The target was a STAS domain-containing protein from Klenkia, possibly a single domain of it. Its binding site was a patch of helices and neighbouring loops, and the binder was a nanobody.

Target sequence: MDDDDLPDLDAITSGSITVDGSTLVLAGDVDFALVNAWERSAQAVGDVERIDAERVTFMGSAGITLVIKIARAAEPRTVELVHPSRPALRPLQAMGVDKLLRVTP

Starting nanobody: QVQLQESGGGLVQAGGSLRLSCAASGSISGFIMIGWYRQAPGKLRELVAAILSDGYANYADSVKGRFTISRDNAKNTVYLQMNSLKAEDTAVYYCNAYTSRSGKPDEYWGQGTQVTVSS

Here is the predicted structure of the unmutated complex.
Amino acid sequence: MDDDDLPDLDAITSGSITVDGSTLVLAGDVDFALVNAWERSAQAVGDVERIDAERVTFMGSAGITLVIKIARAAEPRTVELVHPSRPALRPLQAMGVDKLLRVTP
Amino acid sequence: QVQLQESGGGLVQAGGSLRLSCAASGSISGFIMIGWYRQAPGKLRELVAAILSDGYANYADSVKGRFTISRDNAKNTVYLQMNSLKAEDTAVYYCNAYTSRSGKPDEYWGQGTQVTVSS
């Protein structure tokens, strides 16, 4: 049985934002709904040193904004963007985000 | 297929103001971001300002406090208000729109509009 016609609750969120130590891990579709839920959860991001975007499949405008906010909140410390997937890196570079953080392939 | 058309460039005295417009042939509400780049003679093209679909704006340090980007989704138009213009703002200004569709980012550029700031 295939649930392609109707999403279940698990299929509604096709991406994730998680904290692993000082690393913020982004995966899947980083869209408005995901970012909005993350920000409403009031999770602390003050100690973020790295953003891992290896498994990002889509980076929407809300995801780009979140990355920028994290980078600016860390100043004067520079956040690393580690192993960014192509869907994550291309829009961040087009927004000029590489001047705000260090990209580590 | 989206086409971008800049307007509003021209000659202006230092300290003056100009407002650039970037009109899109299709809806801009679907783009991740729209922005302005500029290129002066002998220099690389550089970001000036960009605005995301949620309204968040980012500016180059050299223009912060002087330039303001805004969008009007109903008119499919993005504006760059340039105040307190300086000679170093002289450049061709390009509108750029960016979308990241499944597996492939799409990027569109306008033809550019000349801004010349005289002393």

All structures and binding effects described here came from computation, not measurement. Numbering is sequential along each chain rather than by an antibody scheme, and every mutation was in the nanobody. At the outset, its binding loops, the CDRs, met the target's S61, I64 and I68 on one side and R90, P91, A94 and M95 on the other.

The first design changed L to R at position 52, D to Y at position 54 and E to K at position 107. In CDR2, L52 had rested against target S61, I64 and M95, while D54 grazed S61 and T65. E107 in CDR3 had no steady partner. Incorporating these mutations was predicted to reduce affinity, and no reliable pose emerged. A charged arginine probably suited the greasy I64 and M95 poorly, though the mutations could not be separated.

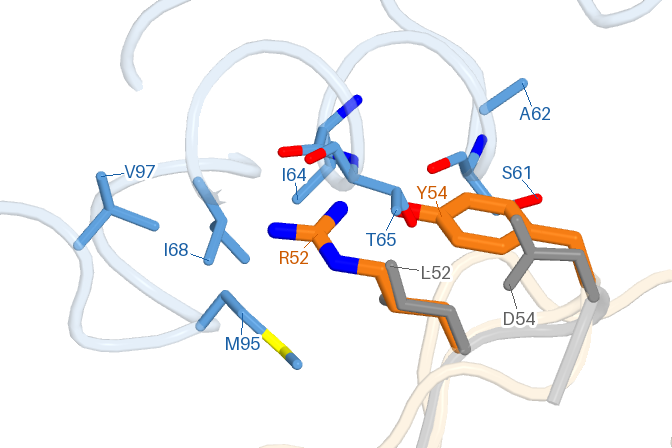
L to R at position 52 and D to Y at position 54, overlaid on the earlier pose near target S61, I64 and M95, with old side chains gray, new ones orange and target residues blue. Dashes in these pictures mark polar contacts in a single prediction; a bond that most other predictions lack is treated as absent in the text.

The next design changed M to F at position 33, Y to F at position 56 and Y to R at position 98. M33 in CDR1 had lain against target P91, A94 and M95, Y56 in CDR2 against I68, and Y98 in CDR3 against R90 and P91. Within the binder, these changes decreased predicted affinity and left the pose uncertain. One possible cause was repulsion between the new arginine and target R90.

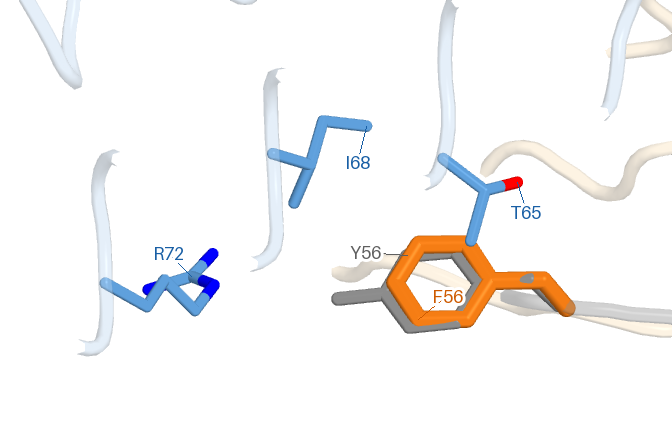
Y to F at position 56, overlaid on the earlier pose beside target T65, I68 and R72.

S to L at position 100 altered a CDR3 serine that had only brushed target F58 and P87. In comparison to the running best, this binder showed a predicted loss of affinity, with no dependable placement. Although those neighbours were nonpolar, leucine may have been too bulky for the space.

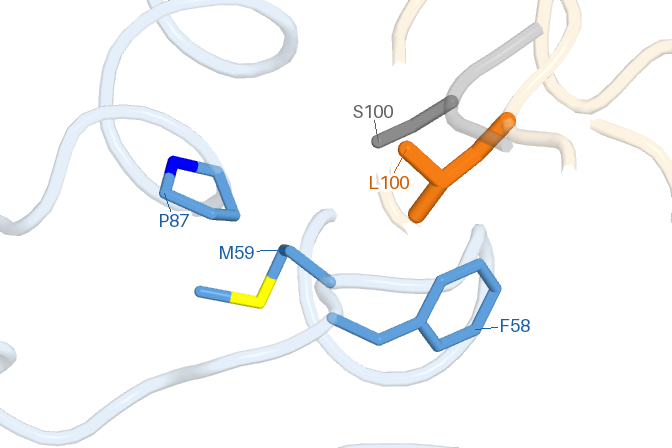
S to L at position 100, overlaid on the earlier pose near target F58, M59 and P87.

L to S at position 52 replaced the leucine lying against target S61, I64 and M95. The computed verdict was destabilizing for binding, and the pose was unresolved. Serine presumably could not cover the nonpolar patch as leucine had, an explanation that also fitted the earlier arginine.

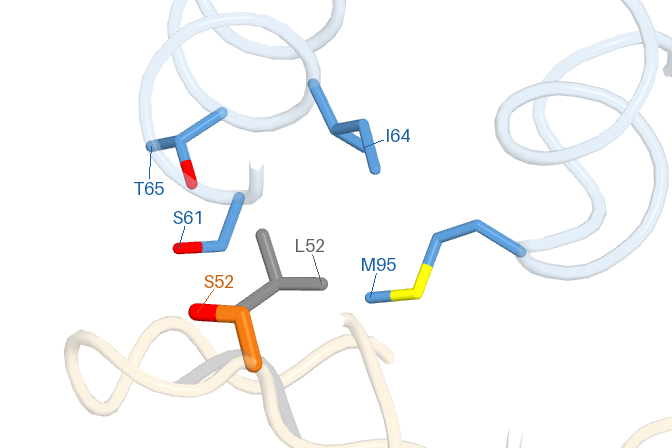
L to S at position 52, overlaid on the earlier pose among target S61, I64, T65 and M95.

Another design combined M to A at position 33, Y to S at position 56 and R to G at position 101. M33 had touched target P91, A94 and M95, Y56 had touched I68, and R101 in CDR3 had no lasting contact. The modelled interaction lost strength against the running best, and no trustworthy pose formed. Shrinking both contacting side chains probably removed useful packing.

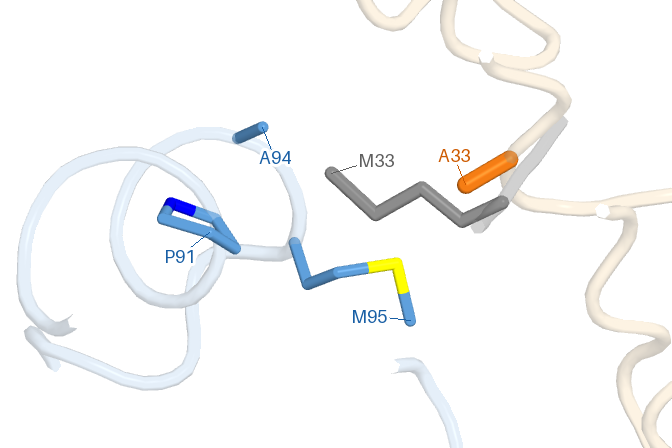
M to A at position 33, with target P91, A94 and M95.

Next came I to L at position 32, S to D at position 53 and E to D at position 107. I32 in CDR1 had leaned on target S61, S53 in CDR2 had hydrogen-bonded to it, and E107 had no steady partner. Incorporating these mutations was predicted to boost affinity greatly, and the design became the running best with all three carried forward. L32 now packed against target G60 and P91, and D53 kept the bond to S61. D107 formed salt bridges with target R86 and R90, and the binder's unchanged D106 also paired with R86. Better packing and charge pairing plausibly both helped, but no mutation could be credited alone.

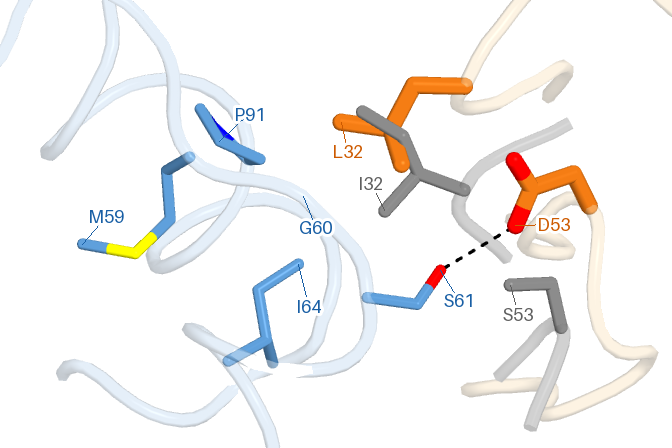
I to L at position 32 and S to D at position 53, with target G60, S61 and P91.

The following design changed M to S at position 33, A to L at position 50 and N to S at position 96. M33 had covered target P91, A94 and M95, A50 in CDR2 had skimmed A94 and M95, and N96 in CDR3 had hydrogen-bonded to R90. These changes sharply decreased the binder's predicted affinity, and it adopted a different pose. S33 bonded to and packed against target T65, L50 merely grazed the area around I64, and S96 found no steady partner. Losing the methionine's packing and the bond to R90 may have unseated the original arrangement.

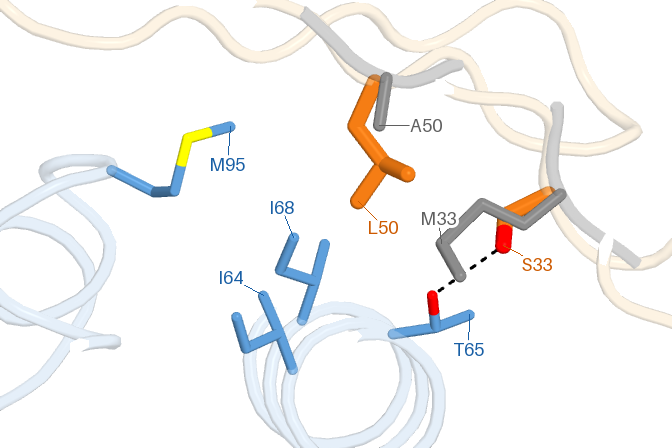
M to S at position 33 and A to L at position 50 near target I64, T65, I68 and M95, with the old binder overlaid on the new pose.

Y to A at position 56 trimmed a tyrosine that, in the running best, rested on target M95. Compared with that design, the mutant showed a large predicted loss of affinity. A56 made no stable contact, and the nanobody bound in another pose. Since this was the only mutation, the tyrosine's large side chain appeared important for holding CDR2 in place.

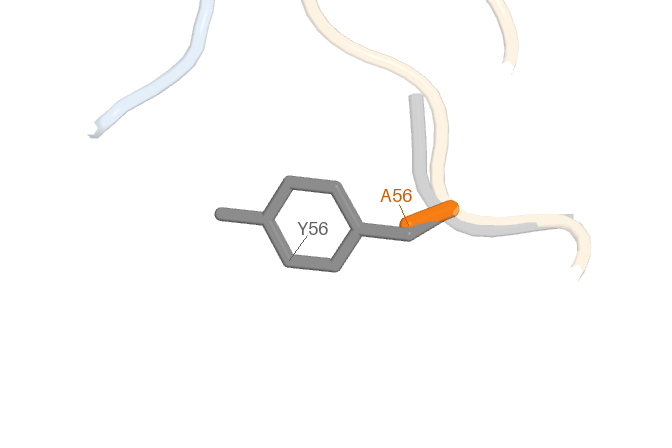
Y to A at position 56, with the old binder overlaid on the new pose and no target residue close enough to draw.

Y to I at position 56 was then combined with N to A at position 96 and D to E at position 106. Y56 had packed against target M95, N96 had bonded to R90, and D106 in CDR3 had paired with R86. The set was computed to be destabilizing for binding, and the pose shifted. I56 only brushed target T65 and M95, while A96 and E106 had no steady partners. The binder's L32 moved from target P91 to S61 and I64. In its framework, Y37 traded a bond to target R90 for one to the A94 backbone, and L47 left A94. Weaker anchoring at R90 and M95 may have allowed the slide.

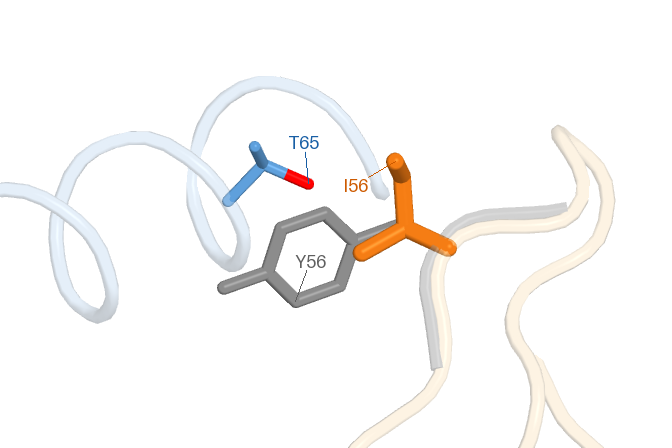
Y to I at position 56 near target T65, with the old binder overlaid on the new pose.

A further design changed N to V at position 58, N to Q at position 96 and D to K at position 106. N58 in CDR2 had bonded to the backbone of target A94 and packed against M95, while N96 had engaged R90 and D106 had engaged R86. The predicted interaction lost much of its strength, with no credible pose. Valine's side chain cannot hydrogen-bond, and lysine brought positive charge toward an arginine, so either could have contributed.

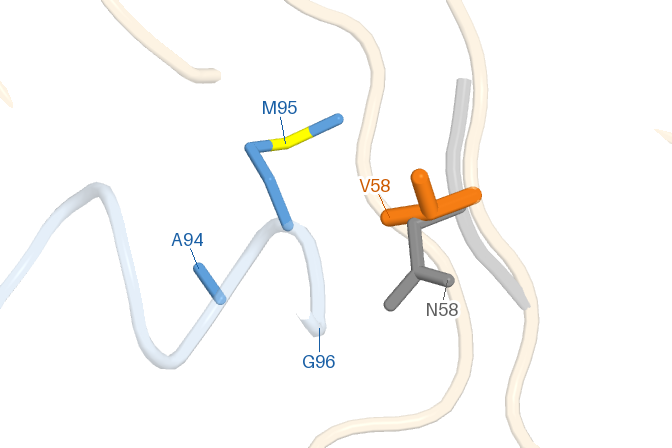
N to V at position 58, overlaid on the earlier pose beside target A94, M95 and G96.

L to V at position 52 came with N to Y at position 58 and Y to D at position 98. L52 had contacted target I64 and M95, N58 had contacted A94 and M95, and Y98 had lain against R90 and P91. Incorporating them was predicted to reduce affinity severely, and the binder could not be placed with confidence. Aspartate might have complemented target R90 in charge, but it lacked a ring to cover P91. The CDR2 changes may also have spoiled the fit around M95.

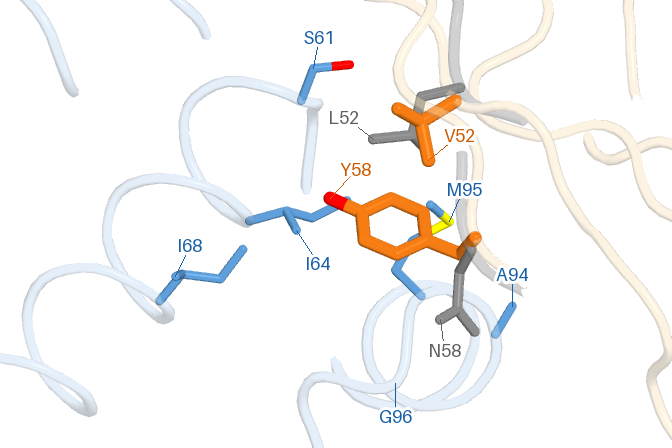
N to Y at position 58 and L to V at position 52, overlaid on the earlier pose near target I64, A94 and M95.

T to D at position 99 concerned a CDR3 threonine with no consistent target contact. This change markedly decreased computed affinity and left the pose undetermined. The contacts did not explain why, although an effect on the loop's shape was possible.

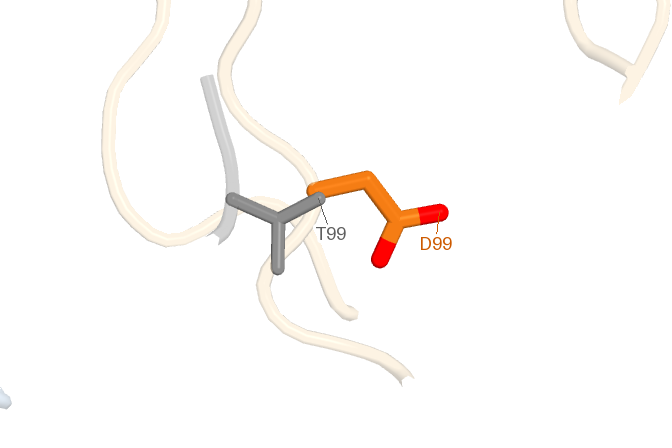
T to D at position 99, overlaid on the earlier pose with no target residue close enough to draw.

The next design carried A to Y at position 57, Y to L at position 98 and D to W at position 107. A57 in CDR2 had grazed target M95, Y98 had packed against R90 and P91, and D107 had paired with R86 and R90. Relative to the running best, it showed a steep loss of predicted affinity and no reliable pose. Removing both the ring and the negative charge facing target R90 was a likely cause.

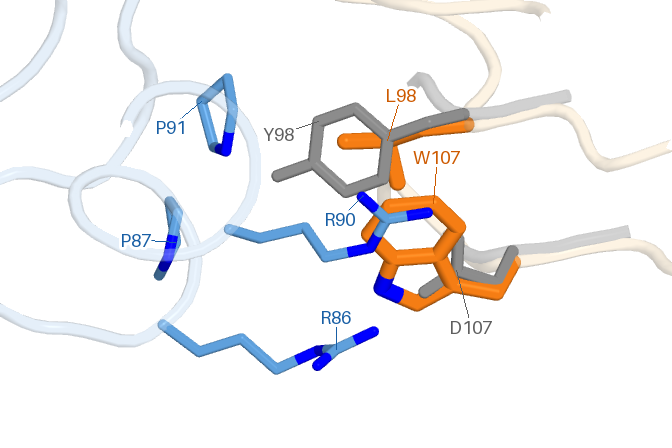
D to W at position 107 and Y to L at position 98, overlaid on the earlier pose near target R86, P87, R90 and P91.

D to Y at position 106 replaced the aspartate that formed a salt bridge with target R86. The computed verdict was stabilizing for binding, and the mutation was carried forward in a new running best. Y106 itself made no steady contact. Instead, the binder's G103 gained a backbone-to-backbone hydrogen bond with target T57, and its M33 exchanged packing on target M95 for R90. The benefit was probably indirect, through a resettling of CDR3. That salt bridge was evidently dispensable, so its loss alone was unlikely to explain the earlier glutamate and lysine designs.

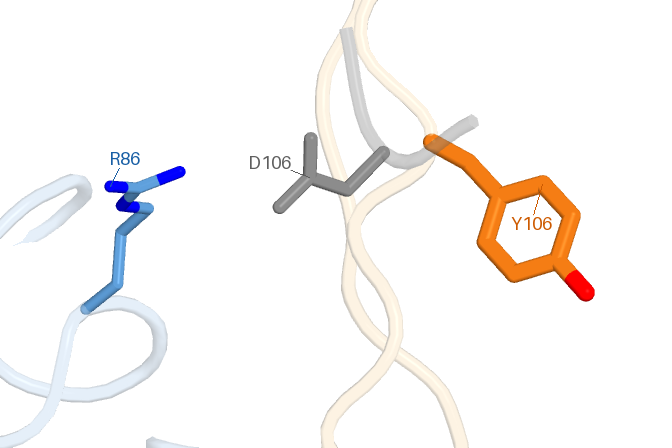
D to Y at position 106, with target R86.

Y to A at position 56 was tried on this new background, where the tyrosine touched both target I68 and M95. The modelled interaction was far weaker than that of the running best. As before, A56 had no steady contact and the pose changed, supporting the idea that the ring steadied CDR2 on this nonpolar surface.

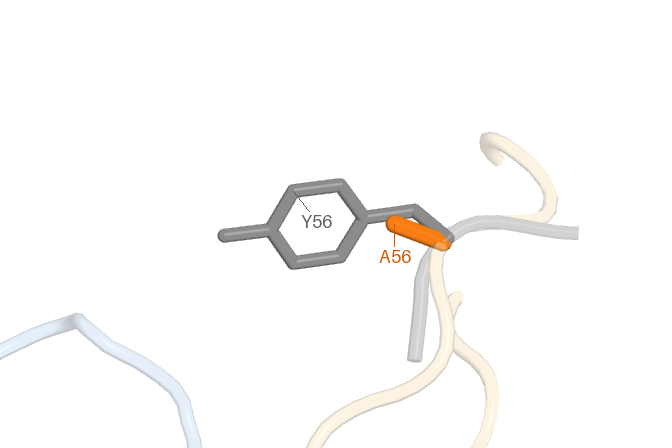
Y to A at position 56, with the old binder superposed on the new pose and no target residue within drawing range.

Another design changed D to Y at position 53, Y to F at position 56 and N to T at position 58. D53 had hydrogen-bonded to target S61, Y56 had rested on I68 and M95, and N58 had bonded to the A94 backbone while touching M95. Incorporating these mutations was predicted to reduce affinity greatly, and no convincing pose appeared. Phenylalanine kept the ring, so crowding at position 53 or lost hydrogen bonds seemed likelier causes, though a role for the tyrosine's hydroxyl could not be excluded.

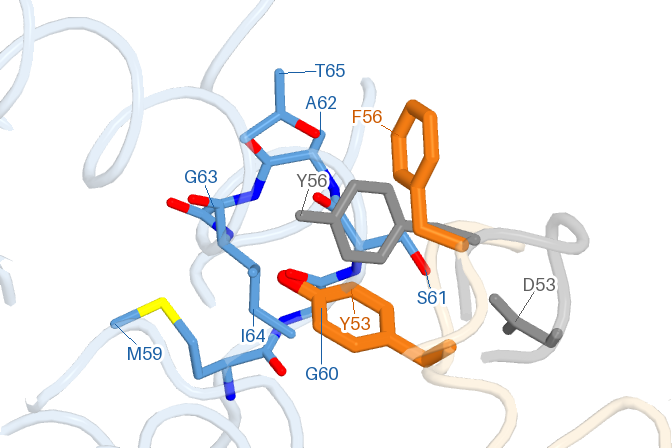
D to Y at position 53 and Y to F at position 56, overlaid on the earlier pose near target G60, S61, I64 and T65.

L to Q at position 32 was joined by A to G at position 50 and D to Q at position 53. L32 had packed against target G60 and P91, A50 had skimmed A94 and M95, and D53 had bonded to S61. These changes substantially decreased the binder's predicted affinity. Q32 lay against target F58 instead, G50 grazed only M95, and Q53 had no steady partner. The binder's D54 took over the bond to target S61, but its M33 lost R90 and P91. Losing nonpolar cover over P91 may have been the larger cost.

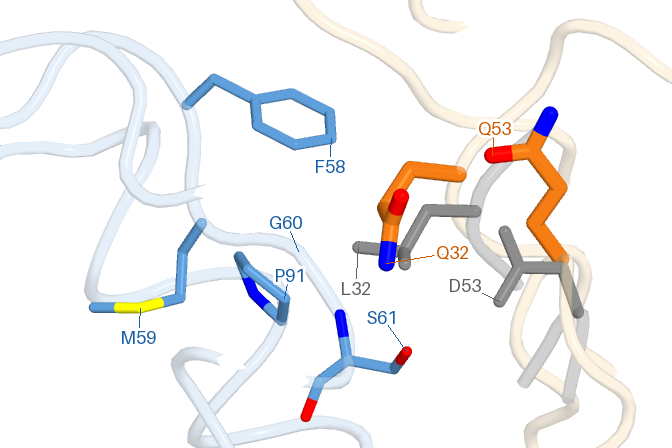
L to Q at position 32 and D to Q at position 53, with target F58, G60, S61 and P91.

G to S at position 103 altered the CDR3 glycine whose backbone bonded to that of target T57. In comparison to the running best, this binder showed a predicted loss of affinity. The pose shifted, and S103 made no lasting contact. The binder's R101 gained a salt bridge with target D29 and packing on F58, while its M33 moved from target R90 to M95. Glycine may have allowed a backbone shape that serine disfavoured, and the new contacts apparently did not compensate.

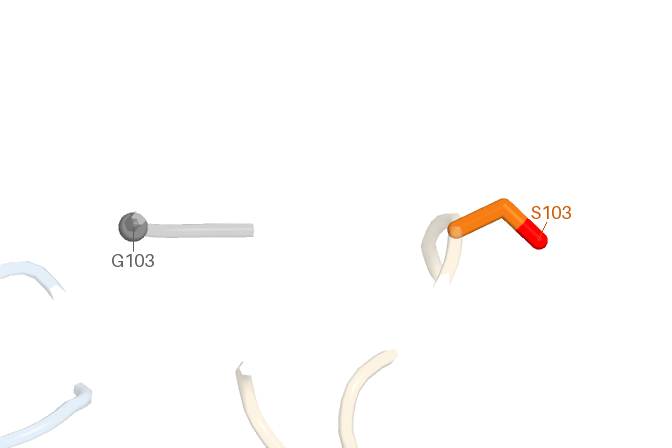
G to S at position 103, with the old binder overlaid on the new pose and no target residue close enough to draw.

The best design overall carried I to L at position 32, S to D at position 53, D to Y at position 106 and E to D at position 107. It was predicted to bind far better than the starting nanobody, with a confidently modelled interface.

Final nanobody: QVQLQESGGGLVQAGGSLRLSCAASGSISGFLMIGWYRQAPGKLRELVAAILDDGYANYADSVKGRFTISRDNAKNTVYLQMNSLKAEDTAVYYCNAYTSRSGKPYDYWGQGTQVTVSS

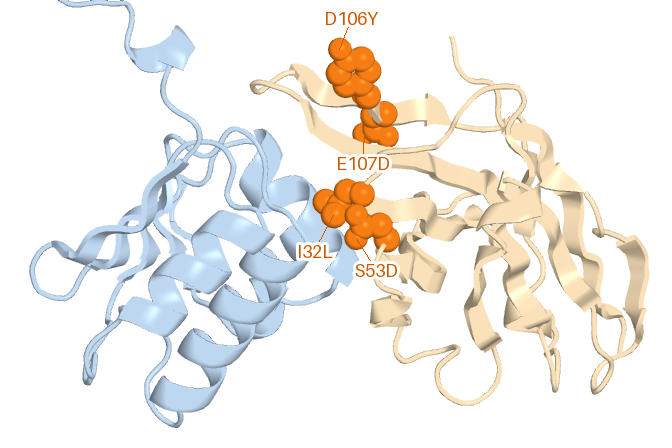
The final complex, with the target pale blue, the binder pale orange and side chains that differ from the start as orange spheres.

The predictions favored nonpolar cover over the target's helices. That meant the binder's L52 and large Y56 ring against target I64, I68 and M95, its L32, M33 and Y98 around target P91, and its framework L47 against target A94. Around this core they favored well-placed polar partners: the binder's D53 for target S61, N58 for the A94 backbone, and Y37, N96 and acidic D107 for R90. In CDR3 they favored small residues, S100 and G103, bonding to the backbone of target T57, and tyrosine over aspartate at position 106 despite its lack of steady contact.

Single mutations argued against serine at binder positions 52 and 103, alanine at 56, aspartate at 99 and leucine at 100. Combined mutations suggested, less firmly, avoiding positive charge near target R86 and R90 and keeping the binder's M33, N58, N96 and Y98. Overall, the predictions favored preserving this packed core and its pose over gaining new contacts at their expense.